Student: What is the starting design, and how does it sit on its target?

The target, a bacterial SCP2 domain-containing protein: MVKRTIHGGPPAAHAIEHLADTVHADPALLHRGRFVDLEWLWEIGETPYHVRIQNGFIAELVRGPVLMRSWVFAIRGPVESWERFWAPVPKPGWHDLFAMTRTGRATVEGELQPLMANLRYFKDVLAAPRAMEDH

The starting binder, an 87-residue minibinder: DEEDDDEAYRAFRAFLKEVFEDIAYEDGGPGYLDEDEDDFGGLSEDDVDELYDEFRRYLRRNPGVNTLEALLEVLASLVKKLLRKKR

Backbone model:
Amino acid sequence: MVKRTIHGGPPAAHAIEHLADTVHADPALLHRGRFVDLEWLWEIGETPYHVRIQNGFIAELVRGPVLMRSWVFAIRGPVESWERFWAPVPKPGWHDLFAMTRTGRATVEGELQPLMANLRYFKDVLAAPRAMEDH
Amino acid sequence: DEEDDDEAYRAFRAFLKEVFEDIAYEDGGPGYLDEDEDDFGGLSEDDVDELYDEFRRYLRRNPGVNTLEALLEVLASLVKKLLRKKR
């Protein structure tokens, strides 16, 4: 059982610790990402995480910074943004990656075409910690 | 190849749906489209194909555009222009 933060979602450390297990337990999500083979950066607050995807599975998750390690795109935001985004019923403006990007609560930069081609997969991975709260 | 183009087109349609939901939400509306509908705010299938072609051409011509915020603004502008032309 995870304690929710005052913003509604699990703490970021807990979300990252259990991310791979949560994603791997979701066959529909794995299927949506079956052609995804890339590494991306998820920066939560000041902590960058390198997330390597192979056929939709999280093959490696490494707490950075790691010098000279490439990534295709980076998704960044303060801890508060992610904790609000992970609430069971997020408020408007924190409910979706696009909403957070348009309001400056998160940023996305890099080679955006792979993100766009697999948008539902990455949105579901980002939202996976919501399921941790439901359990 | 042609299978990759089909997947890119389907991904674009999903992205476009998200853009329409953002635009509606920003205007203070309900902010959601029916999940079972392929309604893109009155766009025809030909309109969606035109948007896809324009969007892909834009990305090829503008490799320096590398933030999602910039990309969302471009697509939203293309959508709004197309909707105004249909009136």

Tutor: Every structure and binding effect here is a computed prediction rather than a measurement. On the binder's first helix, Ala11 and Phe15 rest against target Met116, and Phe15 and Glu18 against Phe98. Glu18 also forms salt bridges with target Arg120 and Lys123, and Glu26 with Arg102. On the binder's third helix, Leu68, Leu71 and Leu72 meet a largely hydrophobic patch that includes target Phe98, Val108 and Leu112.

Student: For the first round, what is the expected effect of Ala14Ser on binding?

Tutor: Essentially none is expected. Ala14, on the binder's first helix, has no steady target contact, and serine only grazes target Leu119, apparently too lightly to matter. The starting design remains the working design.

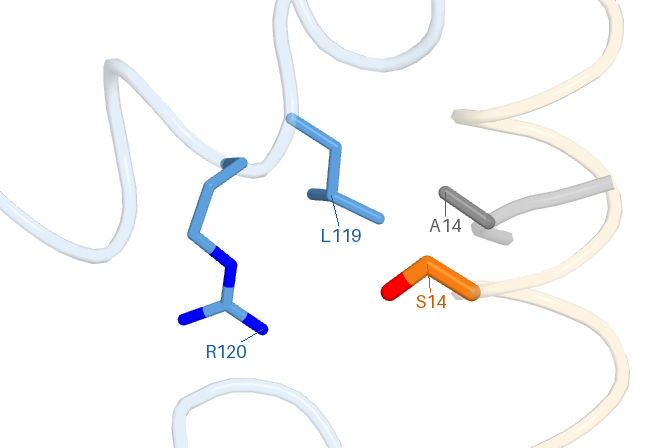
Ala14Ser near target Leu119 and Arg120, with the old side chain gray, the new one orange and target residues blue. Here and below, any dashes link polar atoms that lie close in one sampled model; some don't hold up in repeat predictions, and the text doesn't count them.

Student: True or false: Asp22Val would outperform the working design.

Tutor: False, it is predicted to underperform. Binder Asp22 lies against target Arg102, though also near the like-charged Asp96. Valine leaves no reliable pose, so the acid may gain more from the arginine than it loses to repulsion. Asp22 stays.

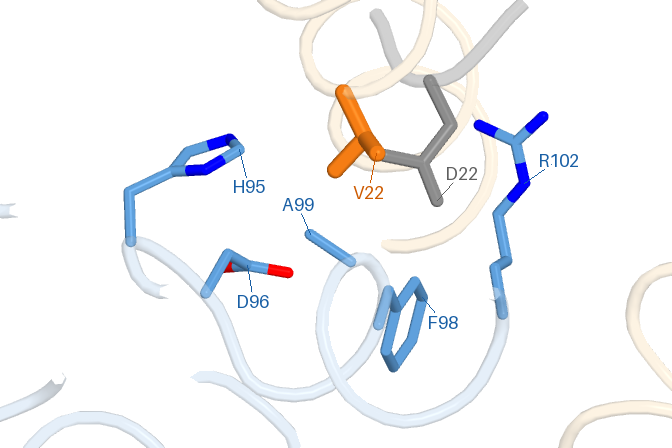
Asp22Val with target His95, Asp96, Phe98, Ala99 and Arg102.

Student: Does binding survive Val19Thr intact?

Tutor: Yes, and predicted binding improves. Val19 has no lasting target contact, and threonine, similar in shape but polar, just brushes target Phe98. Further along the helix, binder Asp22 gains a hydrogen bond to target His95, and Tyr25 one to the backbone of Pro90, so the benefit may be indirect. Thr19 joins the working design.

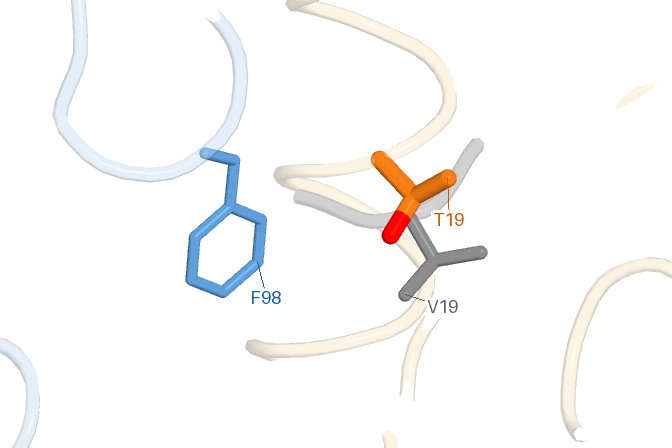
Val19Thr beside target Phe98.

Student: What should Leu68Lys do to binding?

Tutor: It is expected to diminish binding sharply. Binder Leu68 nestles among target Leu97, Phe98, Thr101 and Val108, with a backbone hydrogen bond to Val108. Lysine gives no dependable pose, plausibly because burying a charge there is costly. Leu68 stays.

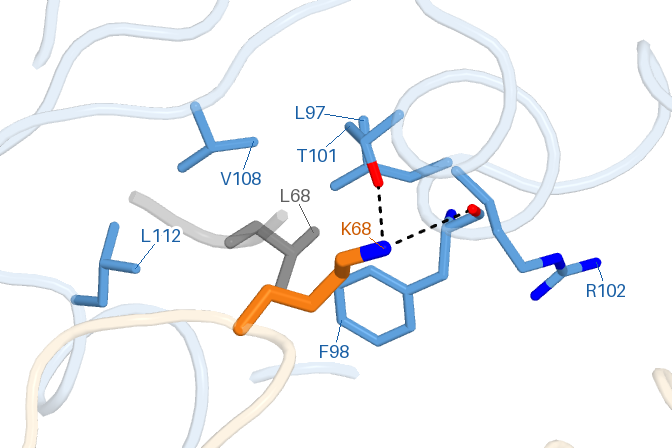
Leu68Lys among target Leu97, Phe98, Thr101, Arg102, Val108 and Leu112.

Student: True or false: Glu69Arg would beat the working design.

Tutor: True, it is predicted to do better. Glu69, on the binder's third helix, skims target Thr101, and the longer arginine lightly reaches Gly104 too. Such faint contacts hardly explain the gain. Arg69 is carried forward.

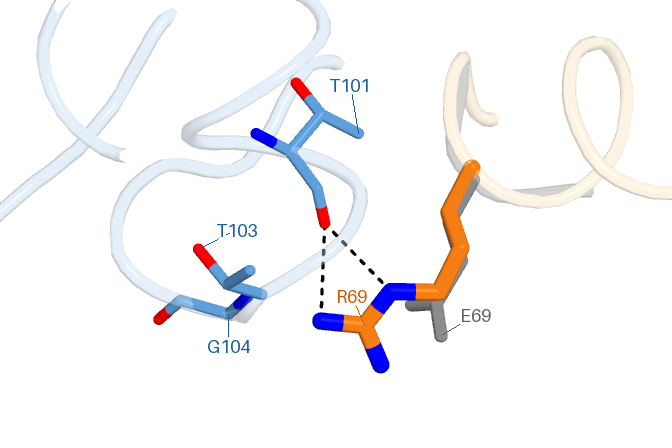
Glu69Arg near target Thr101, Thr103 and Gly104.

Student: Does binding hold up under Leu68Phe?

Tutor: No, predicted binding weakens greatly. Phenylalanine keeps the position hydrophobic, yet no convincing pose replaces leucine's fit against target Phe98 and Val108. Taken with lysine, this suggests the pocket selects for shape as well as greasiness. Leucine remains.

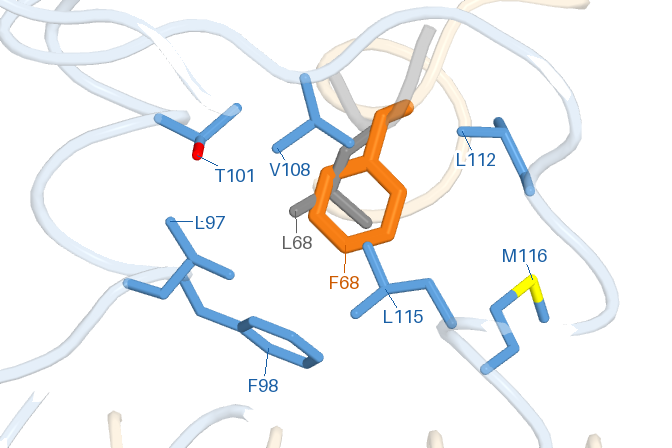
Leu68Phe among target Leu97, Phe98, Thr101, Val108, Leu112, Leu115 and Met116.

Student: What is the expected effect of Asn66Phe/Leu72Ala?

Tutor: A large loss of binding is expected. Asn66, in a binder loop, makes a backbone hydrogen bond with target Gly110, while Leu72 leans on target Phe98 and Thr101. The variant has no trustworthy pose. A disturbed loop or lost packing could be responsible, but this round cannot separate them. Neither edit is kept.

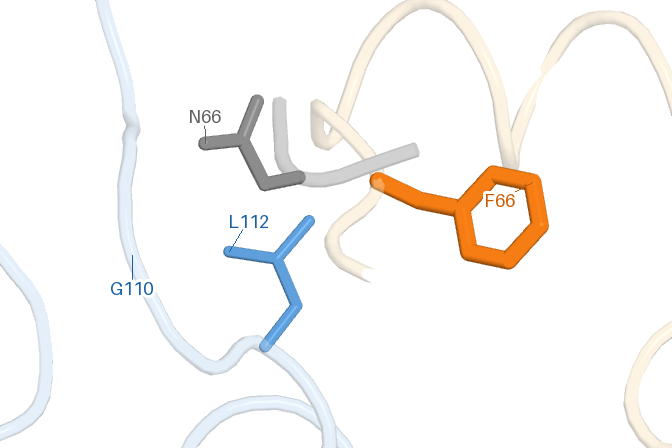
Asn66Phe near target Gly110 and Leu112.

Student: True or false: Leu71Met would outperform the working design.

Tutor: False, it is predicted to fall far behind. Leu71, on the binder's third helix, sits against target Leu112. Methionine is also hydrophobic, though unbranched and more flexible, yet no reliable pose emerges. The contacts don't reveal why, and the edit is dropped.

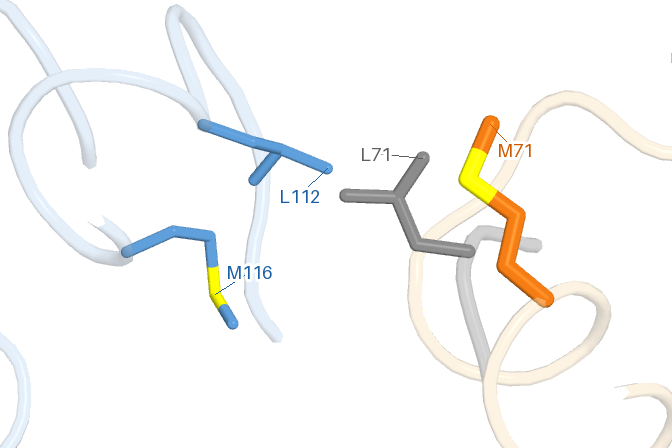
Leu71Met beside target Leu112 and Met116.

Student: Does binding survive Ala76Ile?

Tutor: Yes, intact and about unchanged in the prediction. Binder Ala76 has no steady target contact. Isoleucine grazes target Arg102, and binder Leu72 now rests against that arginine too, but extra bulk at this edge seems to add little. Ala76 stays.

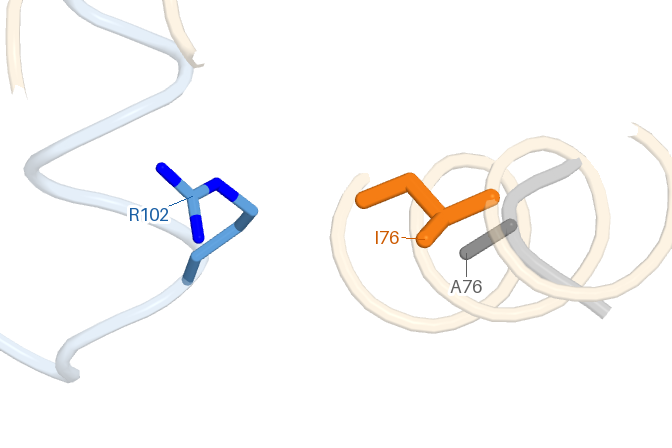
Ala76Ile near target Arg102.

Student: What should we expect from Tyr25Asp/Arg69Lys?

Tutor: Much weaker predicted binding. Binder Tyr25 lies against target His95 and hydrogen-bonds to the backbone of Pro90. Aspartate instead forms a salt bridge with target Arg102, while Lys69 loses arginine's light contacts. The pose shifts: binder Glu7 and Arg10 gain hydrogen bonds to target Gln113 and Ala117, but Phe15 leaves Phe98 and Glu18 loses Arg120. Either edit could contribute, and both are discarded.

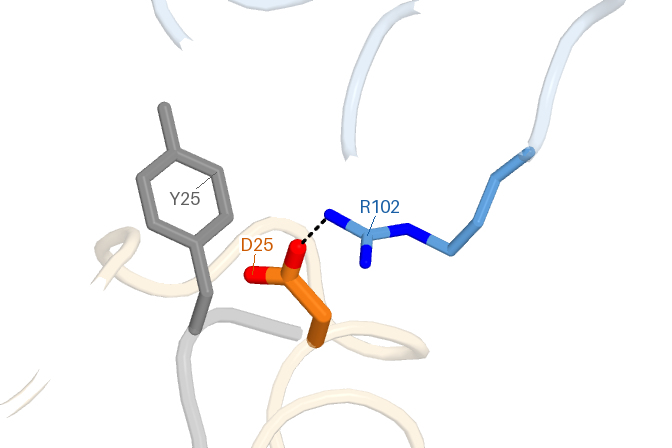
Tyr25Asp with target Arg102, the old binder laid onto the new pose.

Student: True or false: Tyr25Phe would outperform the working design.

Tutor: False, it is predicted to do far worse. Removing just the hydroxyl costs the hydrogen bond to target Pro90, and the ring no longer holds against His95. The binder shifts, and its Glu18 loses the salt bridge to target Arg120. The hydroxyl may help pin this pose, so tyrosine stays.

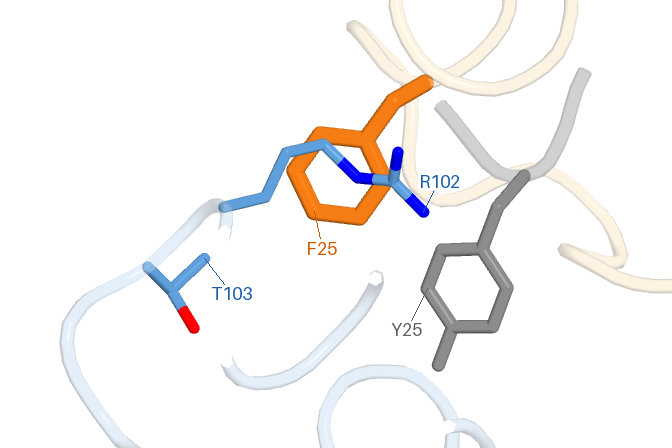
Tyr25Phe with target Arg102 and Thr103, the old binder laid onto the new pose.

Student: Does binding come through Glu37Asp intact?

Tutor: Yes, predicted binding is about the same. Neither acid steadily contacts the target from this binder loop, and the charge is preserved. The working design is unchanged.

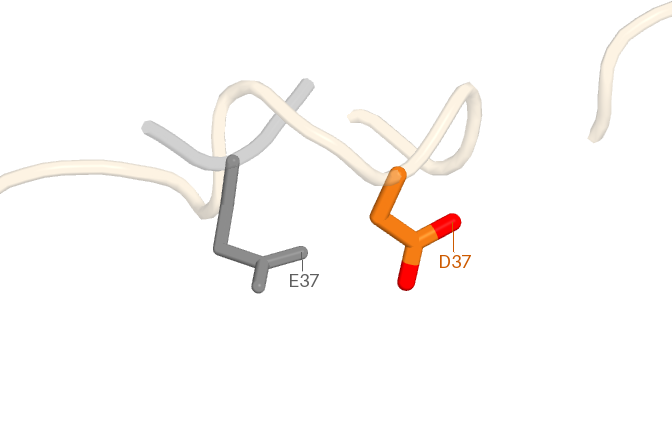
Glu37Asp, the old binder laid onto the new pose, with no target residue close enough to draw.

Student: What is the expected effect of Glu18Thr/Glu26Gln?

Tutor: It is expected to diminish binding greatly. Binder Glu18 forms salt bridges with target Arg120 and Lys123, and Glu26 with Arg102. Thr18 still meets Phe98 and hydrogen-bonds to Lys123, while Gln26 merely brushes Pro92 and His95. Losing the charge pairs probably hurts, though neither edit can be singled out. Both glutamates stay.

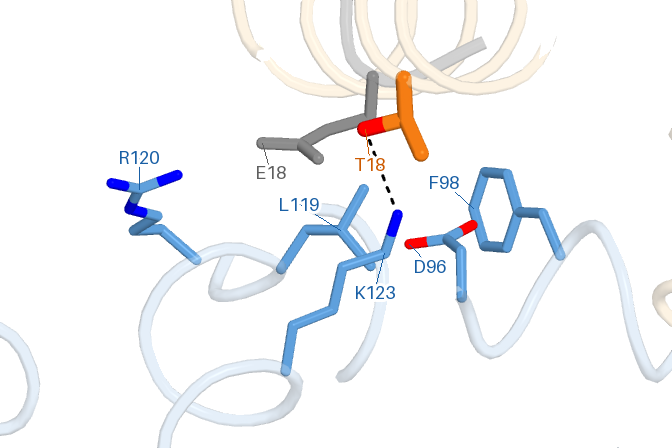
Glu18Thr with target Asp96, Phe98, Leu119, Arg120 and Lys123.

Student: True or false: Tyr25Val would beat the working design.

Tutor: False, it is predicted to underperform. Valine keeps neither of tyrosine's contacts, with target Pro90 and His95. The pose moves, gaining contacts with target Gln113 and Ala117 but parting binder Phe15 from Phe98 and Glu18 from Arg120. Tyrosine is retained, and its reach and hydroxyl together seem useful in this pose.

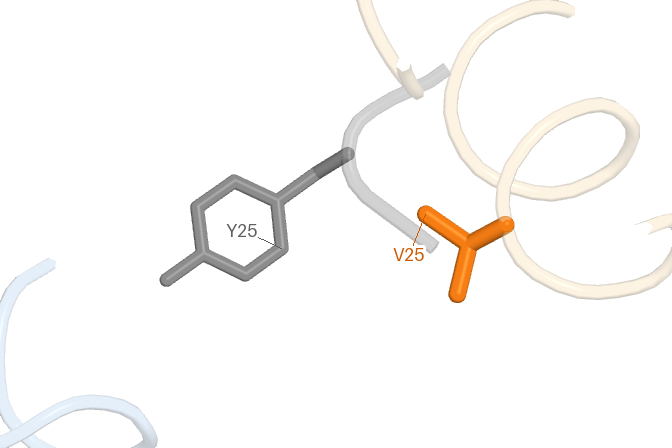
Tyr25Val, the old binder laid onto the new pose, with no target residue near enough to show.

Student: Does binding survive Glu18Asp intact?

Tutor: No, predicted binding weakens. Aspartate keeps the packing against target Phe98 and Leu119 and the salt bridge with Lys123, but loses Arg120. Being a carbon shorter, it probably cannot span both positive residues. Glu18 stays.

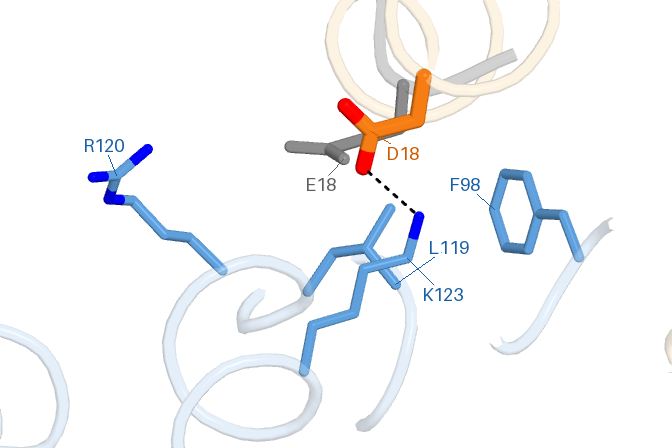
Glu18Asp with target Phe98, Leu119, Arg120 and Lys123.

Student: What would Glu18Gln do to binding?

Tutor: It is expected to diminish binding severely. Glutamine has glutamate's length but no charge to pair with target Arg120 and Lys123, and no credible pose results. Alongside aspartate, this suggests that charge matters most here and reach comes second. The edit is set aside.

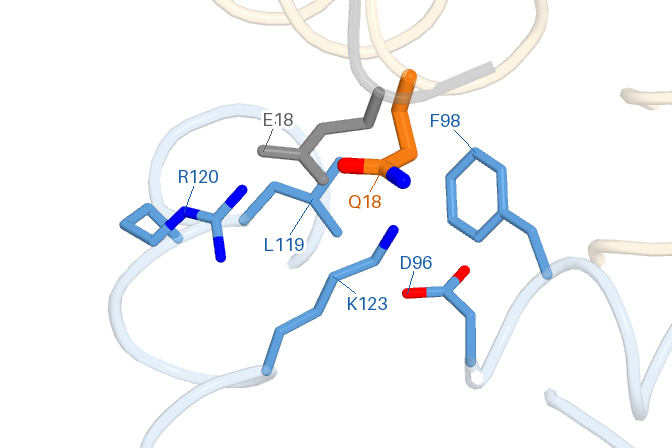
Glu18Gln with target Asp96, Phe98, Leu119, Arg120 and Lys123.

Student: True or false: Glu37Asp/Leu71Gln would outperform the working design.

Tutor: True, it is predicted to bind better. Binder Asp37 still has no steady target contact, and Gln71 only grazes target Leu112, where leucine packed. The pose shifts: binder Glu7 hydrogen-bonds to target Gln113, and Arg10 to the backbone of Ala117. Binder Phe15 leaves target Phe98, while Glu18 moves away from Leu119 and the like-charged Asp96.

Glu37Asp alone made no difference, which points to Gln71, at least in this pairing. Similar shifts accompanied losses in the Tyr25 variants, so the new contacts don't fully explain the gain. Both edits are kept.

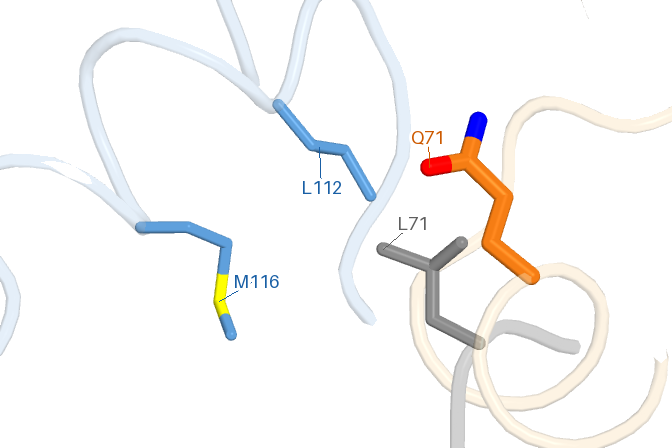
Leu71Gln beside target Leu112 and Met116.

Student: Which design comes out best overall?

Tutor: The one carrying Val19Thr/Glu37Asp/Glu69Arg/Leu71Gln. It has a confidently modelled interface and is predicted to bind far better than the start.

Its sequence: DEEDDDEAYRAFRAFLKETFEDIAYEDGGPGYLDEDDDDFGGLSEDDVDELYDEFRRYLRRNPGVNTLRAQLEVLASLVKKLLRKKR

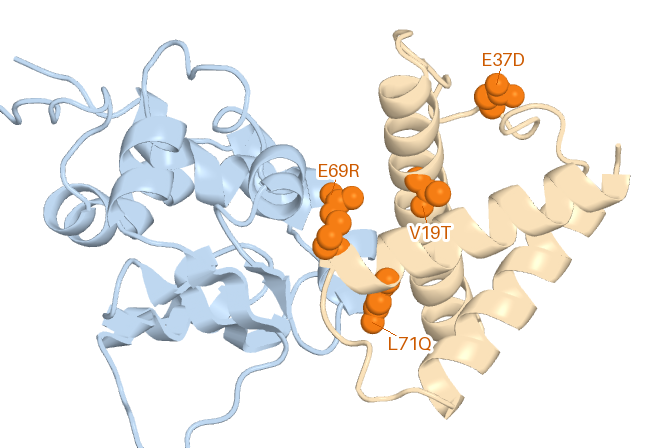
The whole final complex, with the target pale blue, the binder pale orange and side chains that differ from the start as orange spheres.

Student: So what does this target want from a binder?

Tutor: The predictions favor leucine at binder position 68, seated among target Phe98, Thr101, Val108, Leu112 and Met116, with backbone hydrogen bonds from positions 66 and 68 to Gly110 and Val108. Beside it, Arg69 ends up hydrogen-bonding to target Thr101 and the backbone of Phe98, despite the like-charged Arg102 nearby.

On the binder's first helix, Ala11, Ala14 and Phe15 offer nonpolar surface to target Met116, Glu7 and Arg10 supply hydrogen bonds to Gln113 and Ala117, and Asp22 pairs with Arg102. Threonine is favored at binder position 19, and glutamine at 71, tested alongside Asp37.

Glu18 and Tyr25 were preferred to every replacement tried, though in the earlier pose: the final interface shows Glu18 only packing against target Phe98 and does not include Tyr25. The predictions argue against neutralizing or shortening Glu18, replacing Tyr25, putting valine at 22 or methionine at 71, and placing lysine or phenylalanine at 68.